The target is peptidase inhibitor I78 from Erythrobacteraceae, possibly a single domain of it.

Target sequence: MRIPILTSLALPLAACAGNAEPAETPADRMRQLTGGMCDADAVQNYLGRQANDEIGEEIVEKSGATILRWGPPYSNWTMDYRSNRVNVRYDAAMTITEITCG

Starting nanobody, numbered sequentially rather than by an antibody scheme: QVQLVESGGGLVQTGDSLRLSCAASGRTSSLNSMGWFRQAPGKERELVAAISLIFGSTYYADFAKGRFTISRDNAKNMLYLRMSSLKPEDTAVYYCAAAKDWTPGFKEEYVDYWGQGTQVTVSS

Backbone model:
Amino acid sequence: MRIPILTSLALPLAACAGNAEPAETPADRMRQLTGGMCDADAVQNYLGRQANDEIGEEIVEKSGATILRWGPPYSNWTMDYRSNRVNVRYDAAMTITEITCG
Amino acid sequence: QVQLVESGGGLVQTGDSLRLSCAASGRTSSLNSMGWFRQAPGKERELVAAISLIFGSTYYADFAKGRFTISRDNAKNMLYLRMSSLKPEDTAVYYCAAAKDWTPGFKEEYVDYWGQGTQVTVSS
Repeated sequence: MRIPILTSLALPLAACAGNAEPAETPADRMRQLTGGMCDADAVQNYLGRQANDEIGEEIVEKSGATILRWGPPYSNWTMDYRSNRVNVRYDAAMTITEITCG
Repeated sequence: QVQLVESGGGLVQTGDSLRLSCAASGRTSSLNSMGWFRQAPGKERELVAAISLIFGSTYYADFAKGRFTISRDNAKNMLYLRMSSLKPEDTAVYYCAAAKDWTPGFKEEYVDYWGQGTQVTVSS
């Protein structure tokens, strides 16, 4: 009577690496493709304006976004994507330099 | 990761003042806004006050206007809520909240980080 040899294949489990920020899901991408809430083209006239919370409120309203992410000089954002977010960068002179969605 | 720790709650009498504090630690440089929410027994959680961490504008719920003041100390990563003329209706658990994004009126569905809460009890 012989004990069968168990061949253990060390297959790496498919790593669902849960980082602090989850990767974008297919559902997140579909919301973007179906006309997400943010429309950055509608607010490009704010380039060159002085950054402040009053202007930020106007940009949120006119872009159709619900949230805004300010990008001060030399700052880095998290790598998440949100279809209802307008991103607004400004330089050291407080001048708005870039407006995007995501 | 951001951690928020509230302090300063307690039992007070009608008409008293109280200051709540919230210590923020971790990756706080990514935050655009902070605020205070409260939840009374049997009620939904509601915004009390919020502040933009970028430009400093503030928002107050109607019940808080004229009685509560939100402020922050950027150097210490501290958020404060000074509450004056306290009423029994202000009895609630008060939560510090923070978000990576800014919105007018600081909506709960966009909060990224919550503190554990601190109890405020106002006796008549």

All structures here are predicted, and every outcome comes from scoring those predicted interfaces, with nothing measured.

With threonine in place of the binder's Asn32 and glutamate in place of Phe55, the modelled interaction gets much weaker. In the starting design, Asn32 in CDR1 hydrogen-bonds to the backbone of target Trp70, while Phe55 in CDR2 rests against target Ala51, Asn52, Asp53, Trp70, Tyr90 and Met94. The variant has no reliable placement. A carboxylate probably suits this largely nonpolar patch poorly, though the two swaps cannot be separated. The starting design remains the running best.

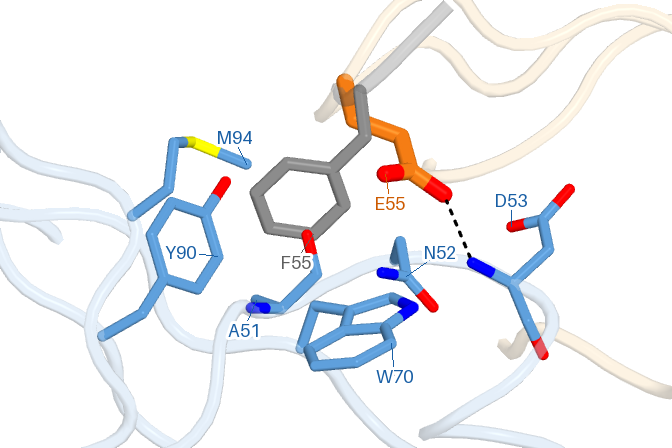
Glutamate in place of Phe55 near target Asp53, Trp70, Tyr90 and Met94, with the old side chain gray, the new one orange and target residues blue. The close-ups each come from a single predicted structure, whose polar contacts are dashed; the discussion ignores those that don't recur across predictions.

Isoleucine in place of Asp112, in the binder's CDR3, weakens the modelled interaction. The aspartate only grazes target Arg82, yet without it the prediction settles on no dependable pose. Lost attraction to the arginine may contribute, but so light a contact explains little. Asp112 stays.

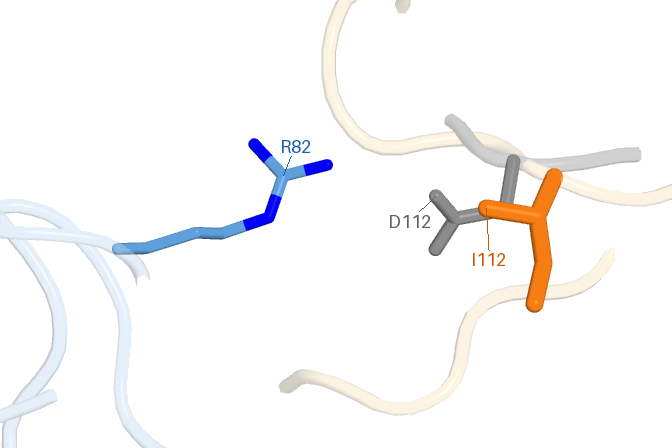
Isoleucine in place of Asp112, beside target Arg82.

Glycine in place of Pro104 and arginine in place of Asp112, both in CDR3, make the modelled interaction much weaker. Pro104 lies against target Glu57 beforehand, and the variant's position is too uncertain to read new contacts. Glycine could loosen the loop, and the new arginine could repel target Arg82. Neither swap is kept.

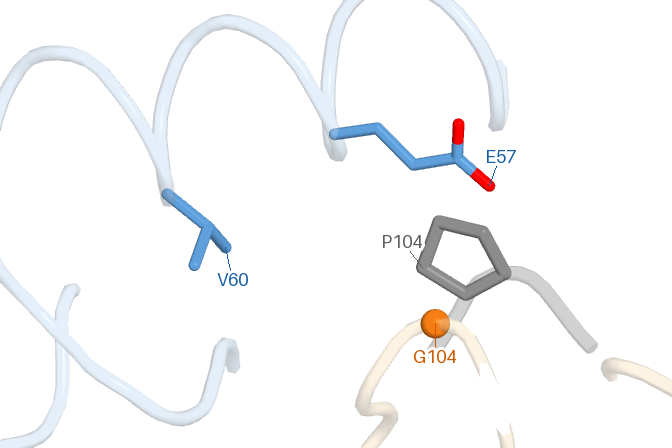
Glycine in place of Pro104, with target Glu57 and Val60.

The modelled interaction gets much weaker with lysine in place of the binder's Phe55 and methionine in place of Thr103. In CDR3, Thr103 hydrogen-bonds to the backbone of target Thr66 and touches Ile67. Methionine has no hydroxyl for that bond, and lysine brings a charge to the patch that holds the phenyl ring. No trustworthy pose emerges, and either swap could be responsible. Both are dropped.

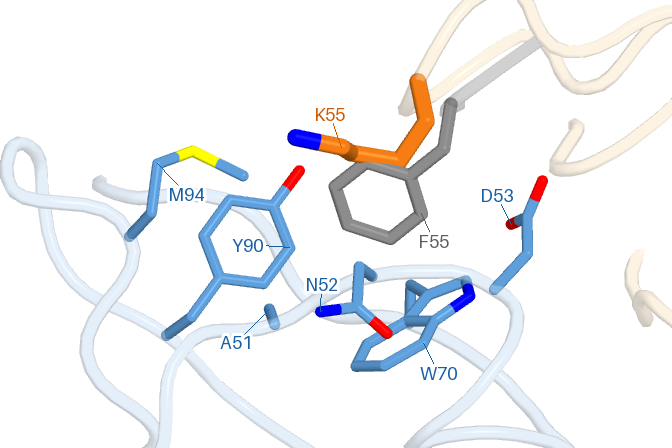
Lysine in place of Phe55, among target Asp53, Trp70, Tyr90 and Met94.

Isoleucine in place of Trp102, in CDR3, makes the modelled interaction stronger. The tryptophan leans on target Asp53, Gly56 and Glu57. Isoleucine gives up those contacts but keeps the backbone-to-backbone hydrogen bond with target Leu68. Elsewhere, binder Lys100 gains a salt bridge to target Asp80, while Thr103 loses its bond to target Thr66 and Pro104 its packing against Glu57. The smaller side chain may let the loop settle more comfortably along the target strand. This variant becomes the running best.

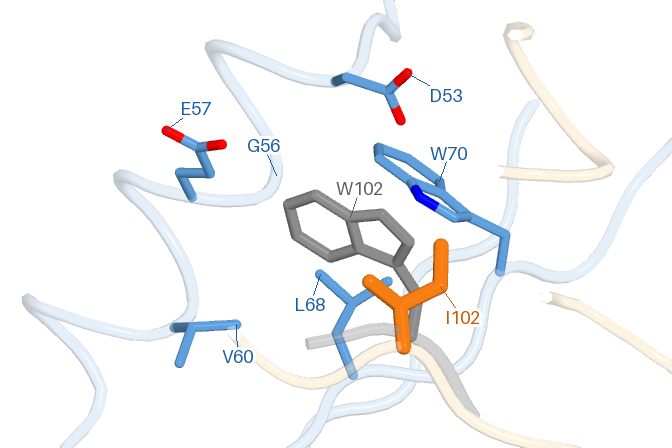
Isoleucine in place of Trp102, with target Asp53, Gly56, Glu57 and Leu68.

With threonine in place of the binder's Phe55, the modelled interaction is much weaker. Threonine touches target Asn52 and Asp53 and hydrogen-bonds to the latter, but no longer reaches Ala51, Trp70, Tyr90 or Met94. Nearby, binder Ser57 loses its backbone bond and packing with Asp53. Binder Lys100 gains a bond to target Thr78 but also nears the like-charged Arg85. The new polar contacts apparently cannot repay the lost nonpolar surface, and Phe55 stays.

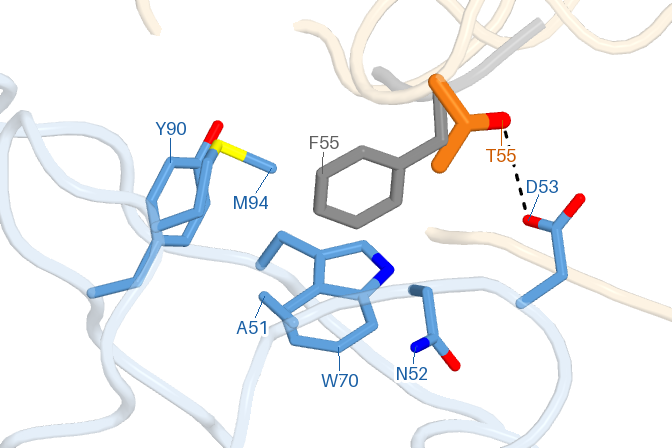
Threonine in place of Phe55, with target Asn52, Asp53, Trp70 and Tyr90.

Leucine in place of Ile54, in CDR2, leaves the modelled interaction about the same. Both side chains touch target Trp70, and leucine trades contact with Tyr90 for contact with Pro72. One hydrophobic neighbour seems about as useful as the other. The running best keeps Ile54.

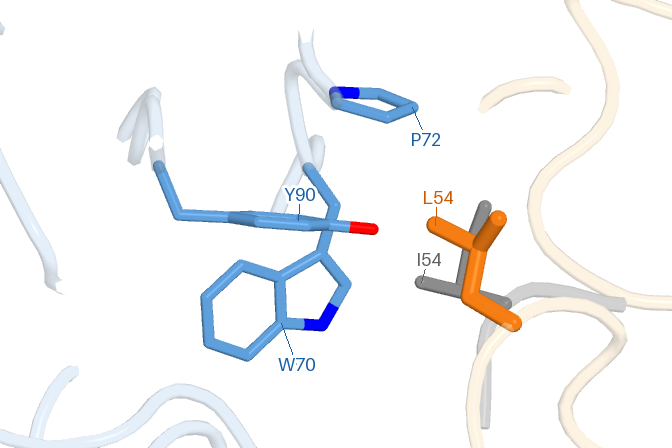
Leucine in place of Ile54, near target Trp70, Pro72 and Tyr90.

Histidine in place of the binder's Asp112 weakens the modelled interaction sharply. In the running best, the aspartate forms a salt bridge with target Arg82, which histidine merely brushes. Binder Lys100 also loses its bridge to target Asp80. It moves clear of Arg82, and Ile102 gains contact with target Trp70, but these apparently do not compensate. Together with the earlier swaps here, this suggests that the negative charge matters, and Asp112 is retained.

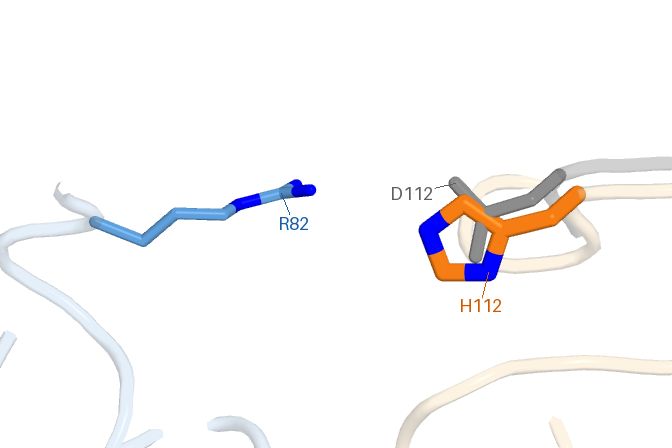
Histidine in place of Asp112, beside target Arg82.

Threonine in place of Pro104 and leucine in place of Tyr110, both in CDR3, give a weaker modelled interaction. The proline's faint contact with target Thr66 disappears. Leucine still touches target Ile67 but cannot make the tyrosine's hydrogen bond to Asn84. Meanwhile, binder Thr103 regains its bond to the Thr66 backbone and loses contact with Ile67. The missing tyrosine hydroxyl is a plausible cause, though it is not tested alone. The running best is unchanged.

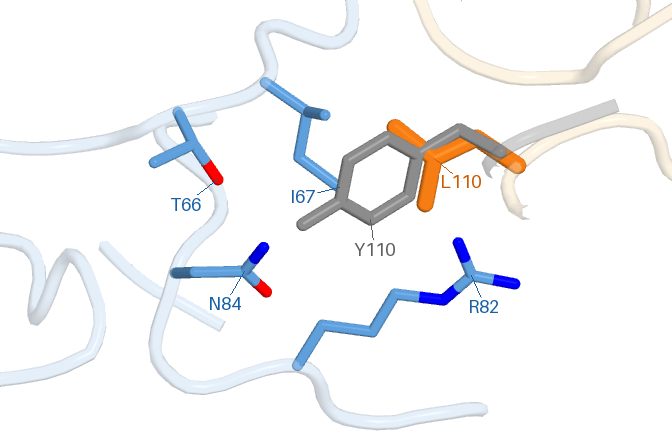
Leucine in place of Tyr110, with target Thr66, Ile67 and Asn84.

With leucine in place of the binder's Asn32, the modelled interaction becomes much weaker. Leucine is close to asparagine in size but has no amide to bond with the backbone of target Trp70, and the variant finds no convincing pose. That hydrogen bond probably helps hold CDR1 against the target strand. Asn32 stays.

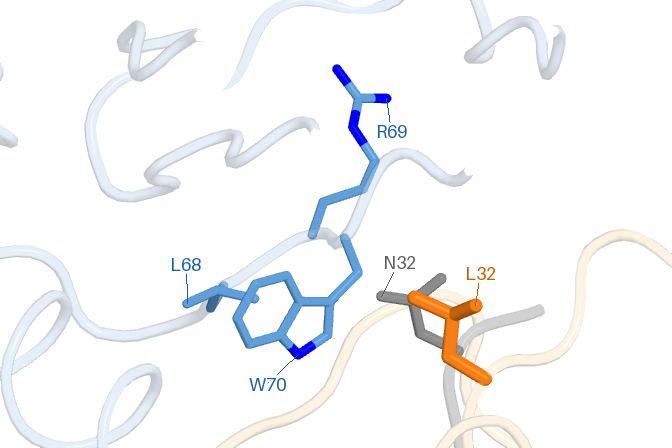
Leucine in place of Asn32, next to target Leu68, Arg69 and Trp70.

Asparagine in place of both Ser52 and Phe55, in CDR2, leaves the modelled interaction much weaker. Ser52 has only a marginal contact with target Asp53, whereas Phe55 covers the patch around Trp70, Tyr90 and Met94. The variant cannot be placed with confidence. Losing the ring is the likelier cause, given the result with threonine alone at 55, but crowding at 52 is possible too. The pair is discarded.

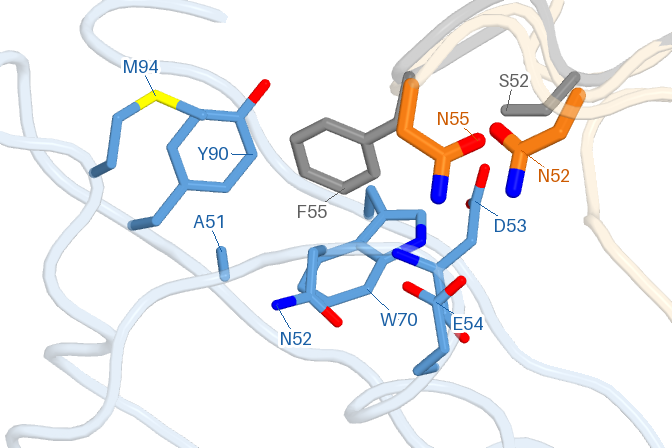
Asparagines in place of Ser52 and Phe55, overlaid on the earlier design's pose, with target Asp53, Trp70, Tyr90 and Met94.

Alanine in place of Ser33 in CDR1, with glycine in place of Ser52, makes no appreciable difference to the modelled interaction. Position 33 has no lasting target contact either way, and glycine gives up only the light touch on target Asp53. Binder Lys100 picks up a hydrogen bond to target Thr78. Neither serine hydroxyl seems essential, but the running best keeps both.

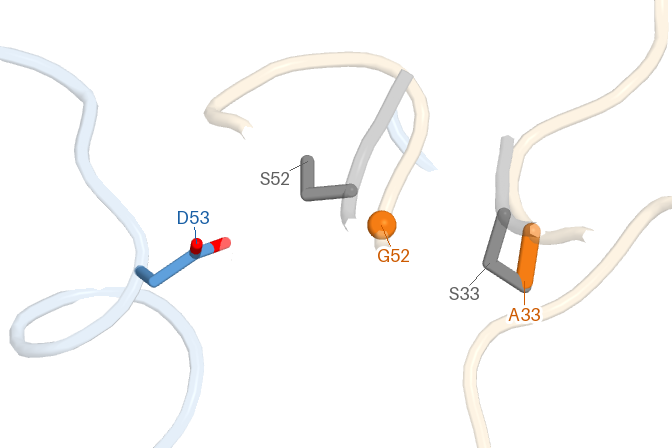
Glycine in place of Ser52 and alanine in place of Ser33, with target Asp53.

The modelled interaction gets stronger with glutamate in place of Asp101 and lysine in place of Pro104, both in CDR3. Asp101 touches target Ile67 and forms a salt bridge with Arg85. The longer glutamate bridges to both Arg82 and Arg85 and lies against Ile67, Leu68 and Arg85, although it also approaches the like-charged Asp80. Lys104 has no persistent contact, where proline grazed target Thr66. The contacts point to the glutamate's reach, but the swaps are not tested separately. Both enter the running best.

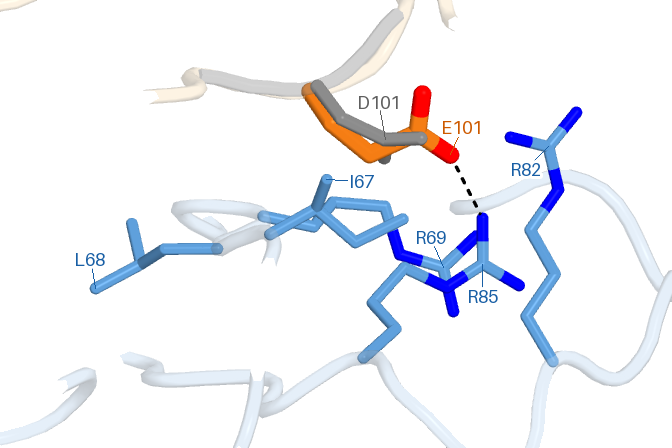
Glutamate in place of Asp101, with target Ile67, Leu68, Arg82 and Arg85.

Alanine in place of the binder's Glu101 makes the modelled interaction much weaker. It touches target Ile67 and Arg69 but forms neither salt bridge. CDR2 is affected too: Phe55 loses target Tyr90, and Ser57 loses its backbone bond and packing with Asp53. The carboxylate between the arginines therefore appears to steady the wider interface, and Glu101 stays.

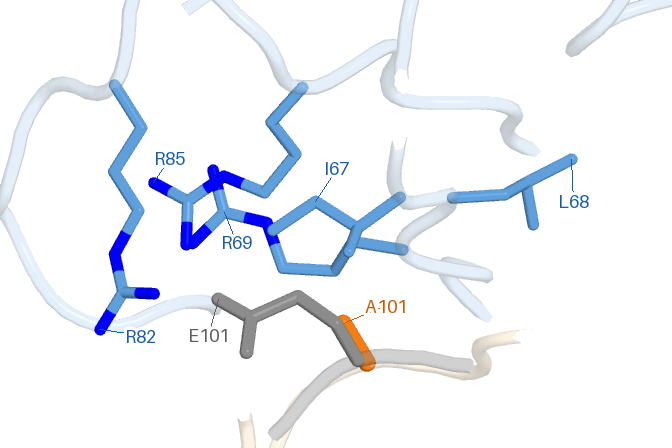
Alanine in place of Glu101, with target Ile67, Arg69, Arg82 and Arg85.

With glutamine in place of the binder's Asn32, the modelled interaction gets stronger. Both amides lie against target Arg69 and Trp70 and hydrogen-bond to the Trp70 backbone. Elsewhere, binder Tyr110 gains contact with target Thr66 and loses its bond to Asn84, while Ile54 loses Tyr90. The extra methylene may allow a more relaxed bond geometry, but the contacts do not clearly explain the gain. Gln32 joins the running best.

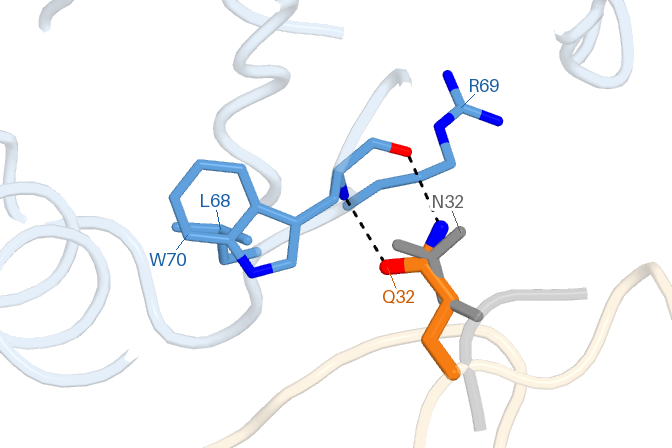
Glutamine in place of Asn32, next to target Leu68, Arg69 and Trp70.

Methionine in place of the binder's Phe55 and threonine in place of Lys104 weaken the modelled interaction. Methionine reaches the same target residues as the ring, including Trp70, Tyr90 and Met94, and position 104 stays out of regular contact. A flexible chain may fill the patch less well than a flat ring, although an indirect effect from 104 cannot be excluded. Neither swap is carried forward.

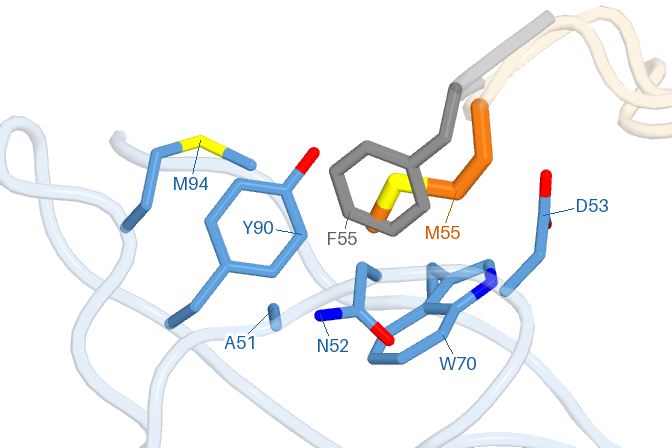
Methionine in place of Phe55, among target Asp53, Trp70, Tyr90 and Met94.

Proline in place of Lys107, in CDR3, leaves the modelled interaction essentially unchanged. Neither residue holds a contact with the target, and binder Tyr110 slips off target Thr66 at no evident cost. The position seems tolerant, and the running best retains lysine.

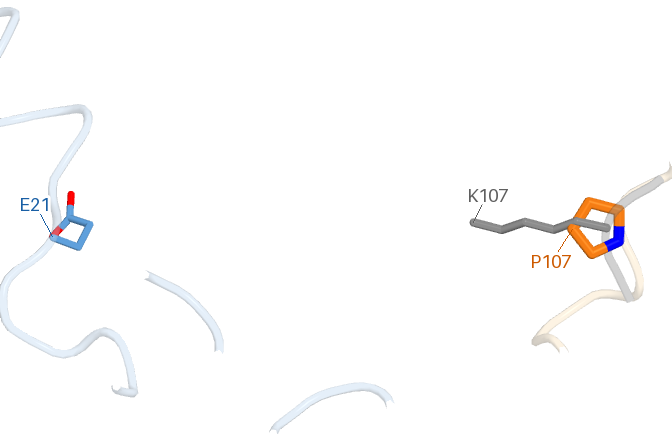
Proline in place of Lys107, with target Glu21.

With glutamate in place of Phe55 and glycine in place of Ser57, both in CDR2, the modelled interaction gets much weaker. Ser57 rests against target Asp53 and hydrogen-bonds to it through both side chain and backbone. The variant removes that hydroxyl and the phenyl ring, puts a negative charge near Asp53, and yields no credible pose. Any of these changes could contribute, and both swaps are dropped.

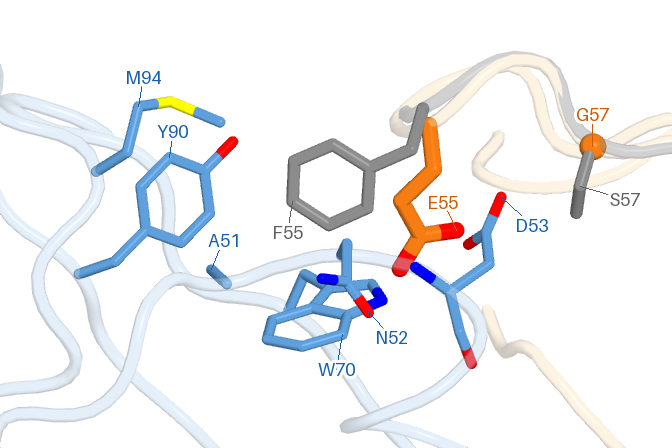
Glutamate in place of Phe55 and glycine in place of Ser57, overlaid on the earlier design's pose, with target Asp53, Trp70, Tyr90 and Met94.

Serine in place of the binder's Phe55 makes the modelled interaction weaker. A hydrogen bond to target Asp53 replaces all the ring's packing, and the nanobody shifts. Binder Ser57 loses its backbone bond and packing with Asp53. Binder Lys100 and Asp112 gain salt bridges to target Asp80 and Arg82 respectively, though Lys100 also nears Arg82. As with threonine, polar gains seem unable to replace the ring, so Phe55 stays.

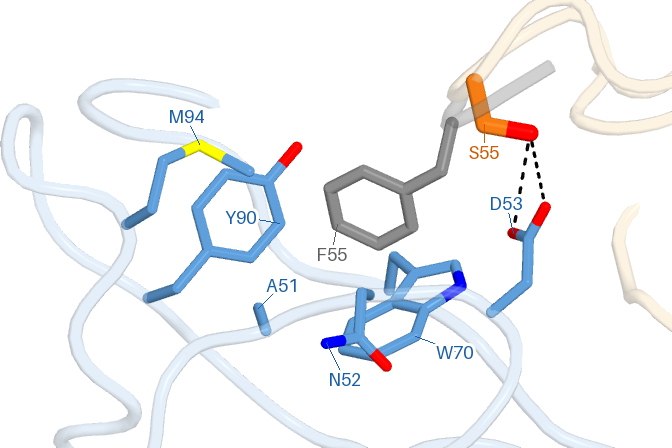
Serine in place of Phe55, with target Asp53, Trp70, Tyr90 and Met94.

The overall best design carries Gln32, Glu101, Ile102 and Lys104. Its modelled interaction is much stronger than the starting design's, and its interface is predicted with confidence.

Final sequence: QVQLVESGGGLVQTGDSLRLSCAASGRTSSLQSMGWFRQAPGKERELVAAISLIFGSTYYADFAKGRFTISRDNAKNMLYLRMSSLKPEDTAVYYCAAAKEITKGFKEEYVDYWGQGTQVTVSS

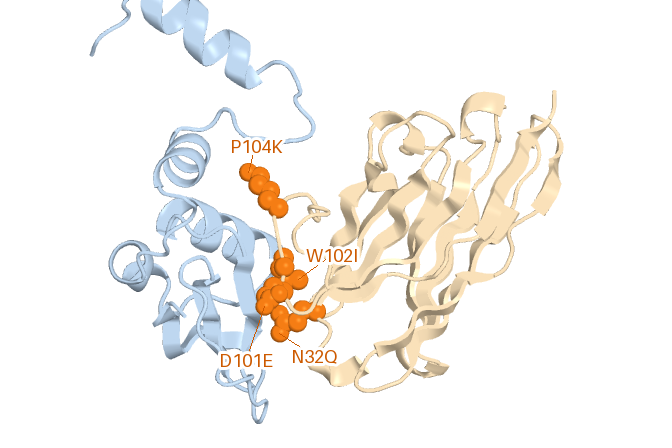
The whole final complex, with the target pale blue, the binder pale orange and side chains that differ from the start as orange spheres.

The predictions favor a binder with phenylalanine at 55, covering the target patch around Trp70, Tyr90 and Met94, and an acid at 101, apparently best as glutamate, pairing with target Arg82 and Arg85. They favor an amide at 32, glutamine over asparagine, bonding to the target's Trp70 backbone. At 102, where the backbone bonds to target Leu68, isoleucine does better than bulky tryptophan, and at 54 either isoleucine or leucine serves against target Trp70.

Binder Ser57 at target Asp53, Thr103 at Thr66, and Tyr110 at Thr66 and Ile67 supply further contacts, though none is tested alone. Positions 33 and 107 tolerate the swaps tried, as does 52 with glycine. The predictions argue against small polar or charged residues at 55, leucine at 32, and removing the negative charge at 101 or 112, even though Asp112 makes no steady target contact in the final model.